The target is Gem-associated protein 7-like isoform X2 from Diaphorina citri, possibly a single domain of it.

Target sequence: MDVDRTSSRSDEEIAAEMREKFLKTMSSLSGQPCTINMFERTVVTAEFQGTNSDLTEFYVRNLKTPIGTFHEHALLRVDDIVDIEI

Starting nanobody, numbered sequentially along the chain: QVQLVESGGGVVQTGDSLMLSCTVSGHTSSIFALGWFRQTPRKQREFVAAIFSFNGFPIYGNSVKGRFTVSRDNAKNMVYLRMNSLKPEDTAVYFCAVDLTGDGLGVNVNEYDYWGQGTQVTVSS

Structure prediction before any mutation:
């Protein structure tokens, strides 16, 4: 009985596809000014540049903090981020 | 393949809060993103918020500036839009939508495959 030939995609393959699509979506935001809401009520602004392949870090440029600190380049841990506004 | 039904719309006053709900049914295992859009007469549908299915990460349009929150309850196959500090400019028909393919930016109308019929939100001054 030839069952499941047309549904050969495993849960692992589906997850890999979704991760790859998310990376493409985030990379299309490269250069986009954004507001990044972080835990502990910290709000920063920056230009989004990209993410690493396992989606644990966001690379940004021109990061500005609420107290006025400026970083030309920064890596933000995704675990510290609540959301992004574009 | 996927059906979407919005609810929770209505008439509210400036400054009020409102929560919209979207029931998602059908073939939901391949959903890449769930989004909220809104439309006023004479304008294109505007991106409001999206939540990515595989990691739950939310993204918002600039027009809502921290006033709106998108969330998802996977057990109930529901997606929500909590709207705080409503303004007359938020008056619109709100649509939920599903992107199965993920071939685009996830913020453009053309990237979403299935749409609800919409729920009206009217904010009085």
């Amino acid at each position: 009985m030839d069952v499941d030939r047309t549904s050969s995609r495993s849960d692992e393959e589906i997850a890999a596809e979704m991760r790859e699509k998310f990376l493409k979506t985030m990379s299309s935001l490269s250069g986009q000014p954004c507001t990044i809401n972080m835990f502990e009520r910290t709000v920063v602004t920056a230009e989004f540049q990209g993410t690493n392949s396992d989606l644990t870090e966001f690379y940004v440029r021109n990061l500005k903090t609420p107290i006025g600190t400026f970083h030309e380049h920064a890596l933000l841990r995704v675990d510290d981020i609540v959301d992004i506004e574009i | 393949q996927v059906q979407l039904v919005e609810s929770g719309g209505g008439v509210v006053q400036t400054g009020d809060s409102l929560m919209l709900s979207c029931t998602v049914s059908g073939h939901t295992s391949s959903i890449f993103a769930l989004g909220w859009f809104r439309q006023t007469p004479r304008k294109q549908r505007e991106f409001v918020a999206a939540i990515f299915s595989f990691n739950g990460f939310p993204i918002y349009g600039n027009s809502v500036k921290g006033r709106f929150t998108v969330s998802r309850d996977n057990a109930k196959n529901m997606v929500y839009l909590r709207m705080n500090s409503l303004k007359p400019e938020d008056t619109a028909v709100y649509f939920c939508a599903v992107d199965l393919t993920g071939d685009g930016l996830g913020v453009n109308v053309n990237e979403y495959d299935y749409w609800g019929q919409g729920t009206q939100v009217t904010v009085s001054s």

None of these binders was made or tested, so every structure and binding effect is a prediction.

## Variant 1: F52L

Swapping F52 for leucine in the binder's CDR2 gave a predicted loss. Leucine kept the position hydrophobic but gave up the flat ring. Neither the variant nor the starting design settled into a reliable position on the target, so no contact could account for the difference.

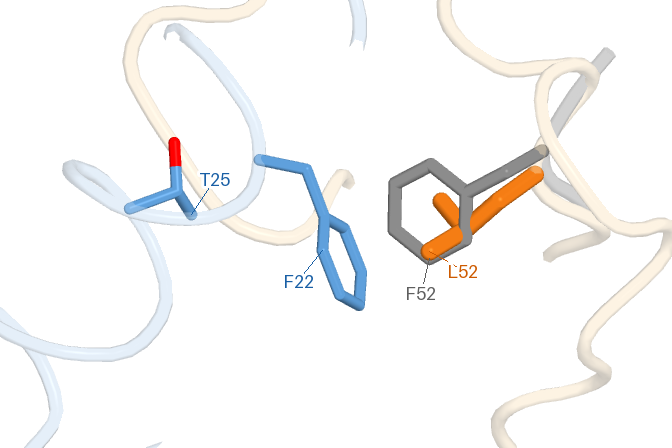
F52L near target F22 and T25, with the old side chain gray, the new one orange and target residues blue. In every panel, a dashed line is a polar contact in that particular model; a bond that most other predictions lack is treated as absent in the text.

## Variant 2: I59W

I59W, also in CDR2, was predicted to bind worse than the starting design. A compact, branched side chain became a bulky double ring. Crowding was conceivable, but the placement of both designs was too uncertain to show it.

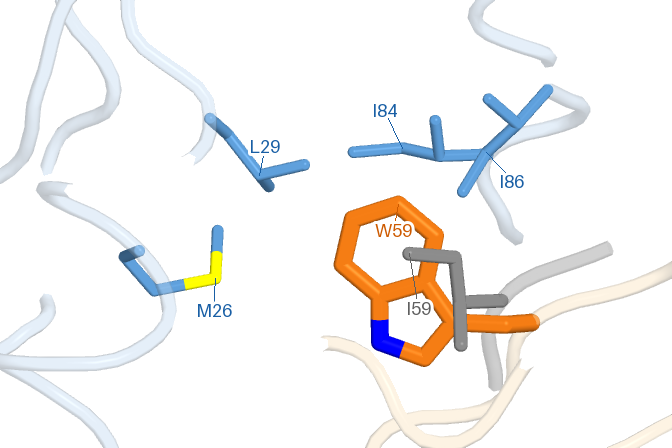
I59W beside target M26, L29, I84 and I86.

## Variant 3: I31L

In CDR1, I31L left predicted binding about where it was. The two residues have the same size and differ only in where they branch. The binding mode remained unresolved, and the starting design stayed the running best.

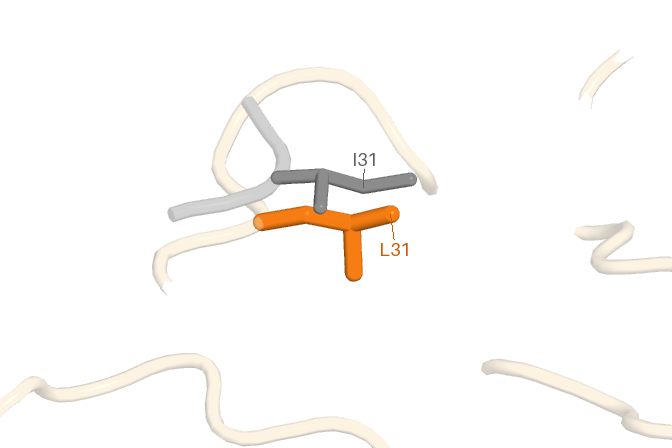
I31L, with no target residue near enough to draw.

## Variant 4: F32W

The calculation disfavored F32W, one position further along CDR1. The swap enlarged an already large aromatic side chain, though without a dependable model of the complex, the cause of the loss stayed open.

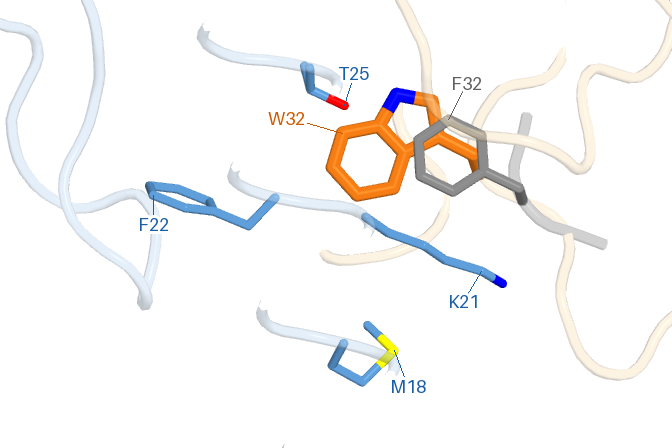
F32W with target M18, K21, F22 and T25.

## Variant 5: N55G

N55G was expected to be a weaker binder than the starting design. Glycine removed a polar side chain from CDR2 and may have made the loop more flexible, but there were no trustworthy contacts to check that idea against.

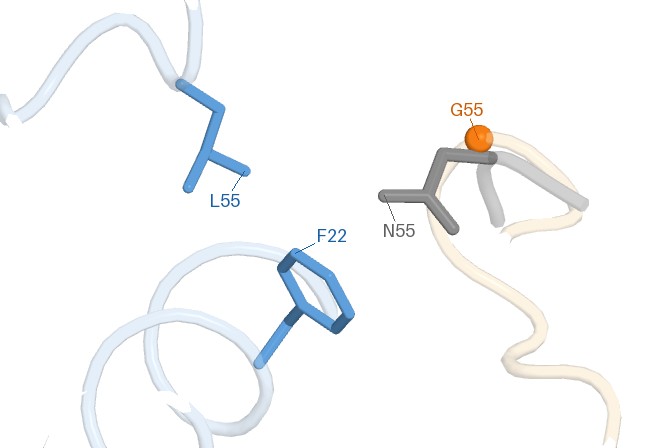
N55G near target F22 and L55.

## Variant 6: F52M

Back at binder position 52, F52M brought another predicted loss. Flexible methionine, like leucine, failed to stand in for phenylalanine. That suggested hydrophobicity alone was not enough here, although the docking was still uncertain.

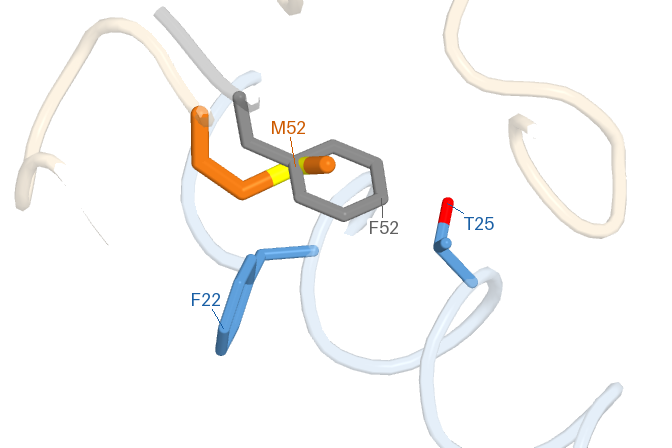
F52M next to target F22 and T25.

## Variant 7: L105E

L105E, in CDR3, was predicted to bind better and became the running best. For the first time the nanobody took up a well-defined position, with its E105 resting against target S28 and L29 on a helix.

Glutamate can pack through its short carbon chain while offering its charged end to water, which may have suited this partly polar spot. No salt bridge from E105 appeared, and the old leucine had no reliable contacts for comparison, so the reason remained tentative.

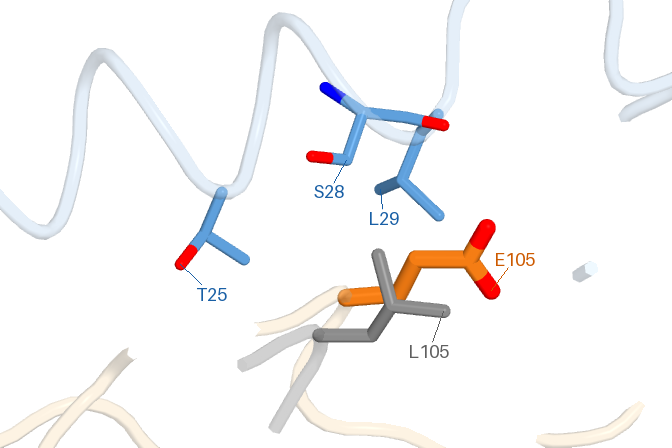
L105E alongside target T25, S28 and L29.

## Variant 8: F54K

Adding F54K to the running best caused a large predicted loss. The binder's F54, in CDR2, had nestled against target M18, R19, F22 and L55, a mostly hydrophobic patch. With lysine there, the complex no longer had a definite arrangement. Losing the ring probably mattered, and a positive charge near target R19 may have added to the cost.

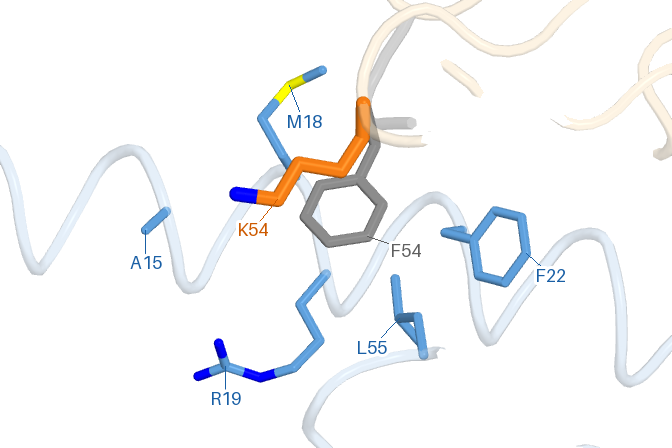
F54K among target M18, R19, F22 and L55.

## Variant 9: F54D

F54D, too, was expected to be a much weaker binder. Aspartate might in principle have paired with target R19, but the docking again became unreliable. Since both charges fared badly, the likeliest reading was that this patch needed a broad, uncharged side chain to cover it.

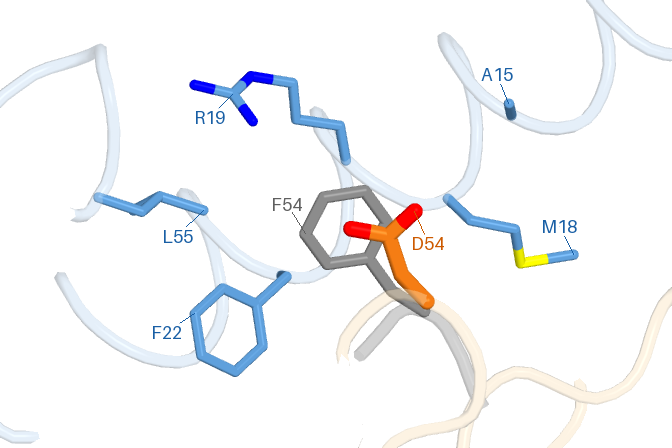
F54D facing target M18, R19, F22 and L55.

## Variant 10: F32L

The calculation strongly favored F32L, which joined L105E in the running best. The binder's F32 had lain against target M18, K21, F22 and T25. Leucine kept M18 and K21, left the other two and reached E17, earlier on the same helix.

The effects spread. Binder F52 picked up target K21, binder S53 met target M18, and framework F47 reached target I86. Meanwhile, binder G104 lost its backbone hydrogen bond to target T25, and binder E105 parted from target L29. The smaller side chain plausibly let the nanobody seat itself better, a reading consistent with the earlier predicted loss for tryptophan.

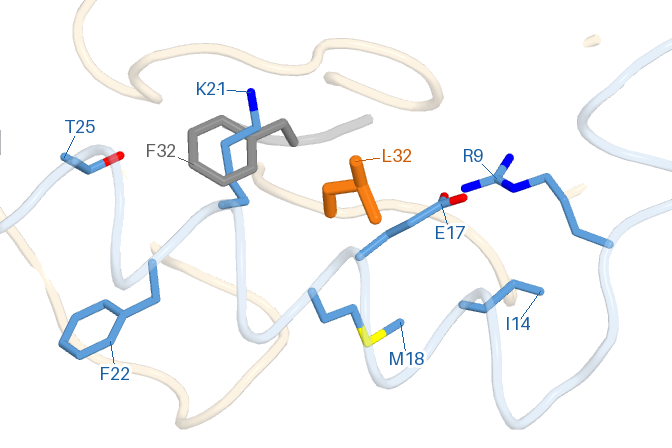
F32L with target E17, M18, K21, F22 and T25.

## Variant 11: F54Y

A further predicted gain came from F54Y, which was carried forward with L105E and F32L. Tyrosine touched the same target residues as phenylalanine: M18, R19, F22 and L55. Elsewhere, binder I59 gained a contact with target M26, and binder N62 with target I86.

Unlike lysine and aspartate, tyrosine preserved the ring. Its hydroxyl showed no hydrogen bond to the target, so the benefit may have come from a subtle adjustment of the overall fit.

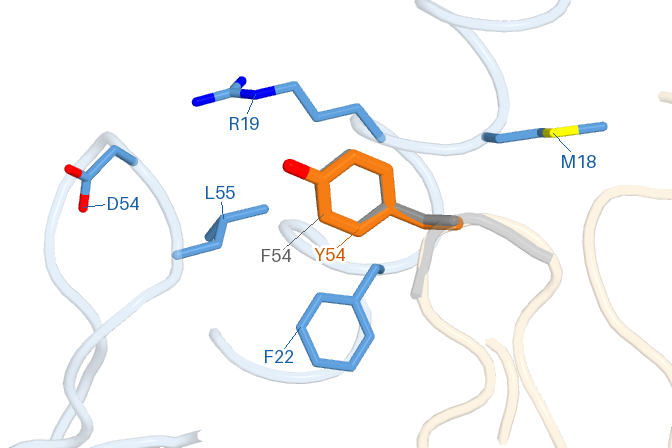
F54Y against target M18, R19, F22 and L55.

## Variant 12: S30D

S30D made no real difference to predicted binding and was not kept. In CDR1, serine had touched target I14. Aspartate retained that contact and added a salt bridge to R9 in a target loop. An exposed charge pair often earns little, because both partners give up interactions with water, and that may have happened here.

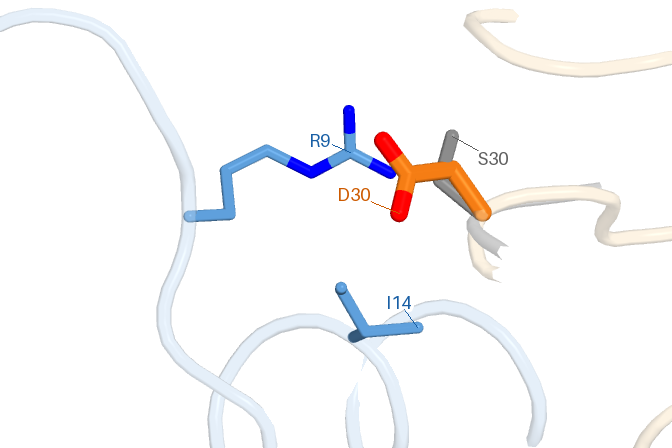
S30D near target R9 and I14.

## Variant 13: F52A

F52A was predicted to bind far worse than the running best. The binder's ring had spanned target K21, F22 and T25, whereas alanine reached only F22. Binder I59 also lost target M26, and binder E111 lost its salt bridge to target K21. A new backbone hydrogen bond from binder G102 to target K24 did not compensate.

Taken with the leucine and methionine variants, this suggested that the helix face needed the breadth of an aromatic ring.

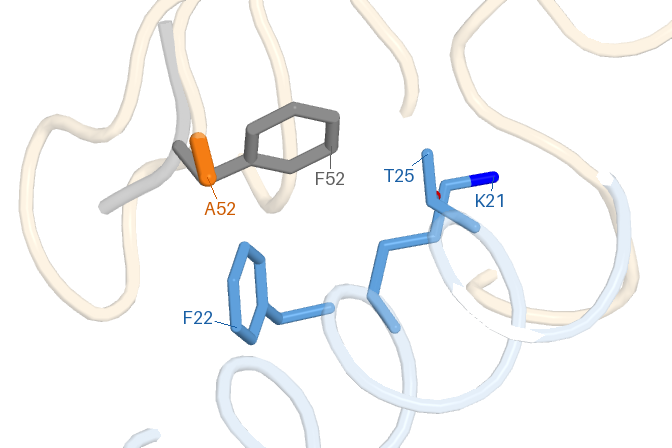
F52A opposite target K21, F22 and T25.

## Variant 14: D99S

With D99S in CDR3, predicted binding was essentially unchanged, and the running best stood. The aspartate's salt bridge to target K21 became a hydrogen bond from serine. Binder E111 also lost its bridge to that lysine, while the backbone of binder T101 gained a hydrogen bond to it. Neutral polar partners apparently served target K21 about as well as charged ones.

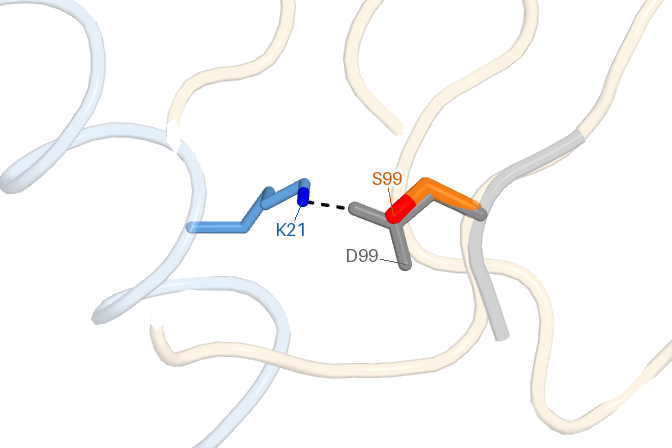
D99S beside target K21.

## Variant 15: N55I

N55I was disfavored by the calculation. The binder's asparagine had touched target F22, and isoleucine added T25, but its neighbors shifted. Binder Y54 gained a contact with target K21 and a hydrogen bond to target T25, while binder F52 lost target K21 and F22, and binder L32 lost target E17.

Dislodging F52 probably outweighed the additions. Since glycine had also been disfavored, asparagine may have helped hold CDR2 in a suitable shape.

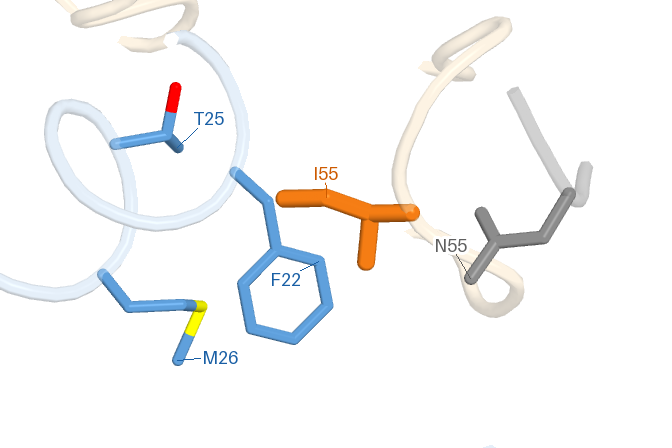
N55I near target F22, T25 and M26, with the old binder overlaid on the new pose.

## Variant 16: S29A

The CDR1 swap S29A came out level with the running best in predicted binding and was not adopted. Serine and alanine both only grazed target I14 and M18, so the hydroxyl presumably had little to contribute.

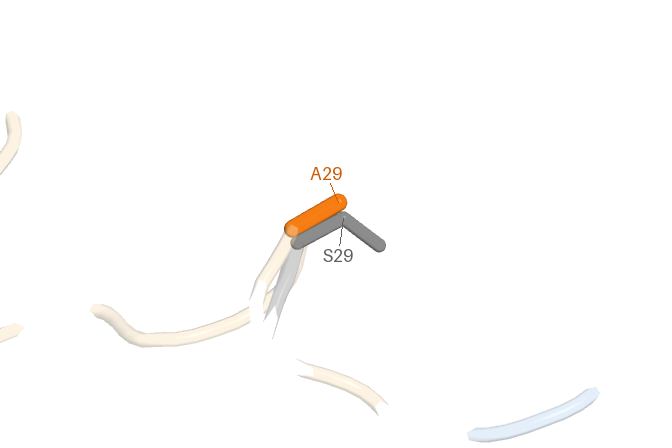
S29A, with no target residue within drawing range.

## What the target wants

The best design overall was F32L+F54Y+L105E, expected to be a much stronger binder than the start, with a confidently modelled interface.

Final sequence: QVQLVESGGGVVQTGDSLMLSCTVSGHTSSILALGWFRQTPRKQREFVAAIFSYNGFPIYGNSVKGRFTVSRDNAKNMVYLRMNSLKPEDTAVYFCAVDLTGDGEGVNVNEYDYWGQGTQVTVSS

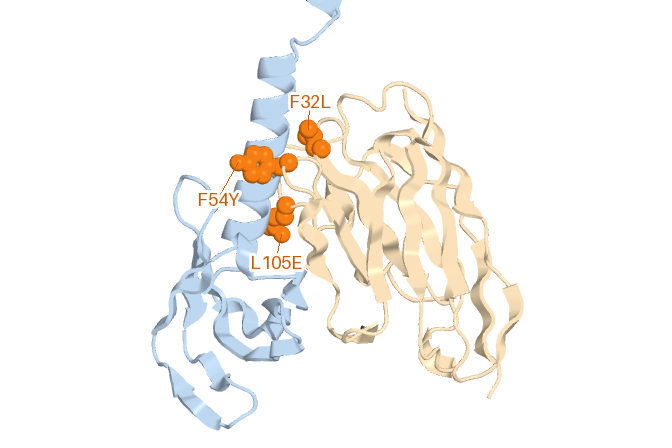
The whole final complex, with the target pale blue, the binder pale orange and the changed side chains as orange spheres.

The predictions favored close packing along the target helix carrying M18, K21, F22 and T25. On the binder, that meant aromatic rings at 52 and 54, with tyrosine preferred at 54, a medium-sized hydrophobic leucine at 32, and asparagine retained at 55.

In CDR3, they favored glutamate over leucine at 105, beside target S28. Binder D99 and E111 paired with target K21, although serine served about equally at 99, and the loop's backbone hydrogen-bonded to target K21, K24 and T25.

A second contact area lay at the target's C-terminal end. Binder F57 covered a largely hydrophobic cluster including target F22, F58, V78, I81 and I84, while framework Y60 made backbone hydrogen bonds with target I84 and I86. Neither position was varied, so their importance was inferred from contacts alone. Binder I59, against target M26 and I86, was preferred to tryptophan.

The calculation argued against charge at binder position 54, loss of the ring at 52, tryptophan at 32 or 59, and glycine or isoleucine at 55. Swaps at 29 to 31 offered no predicted gain, even when one added a salt bridge.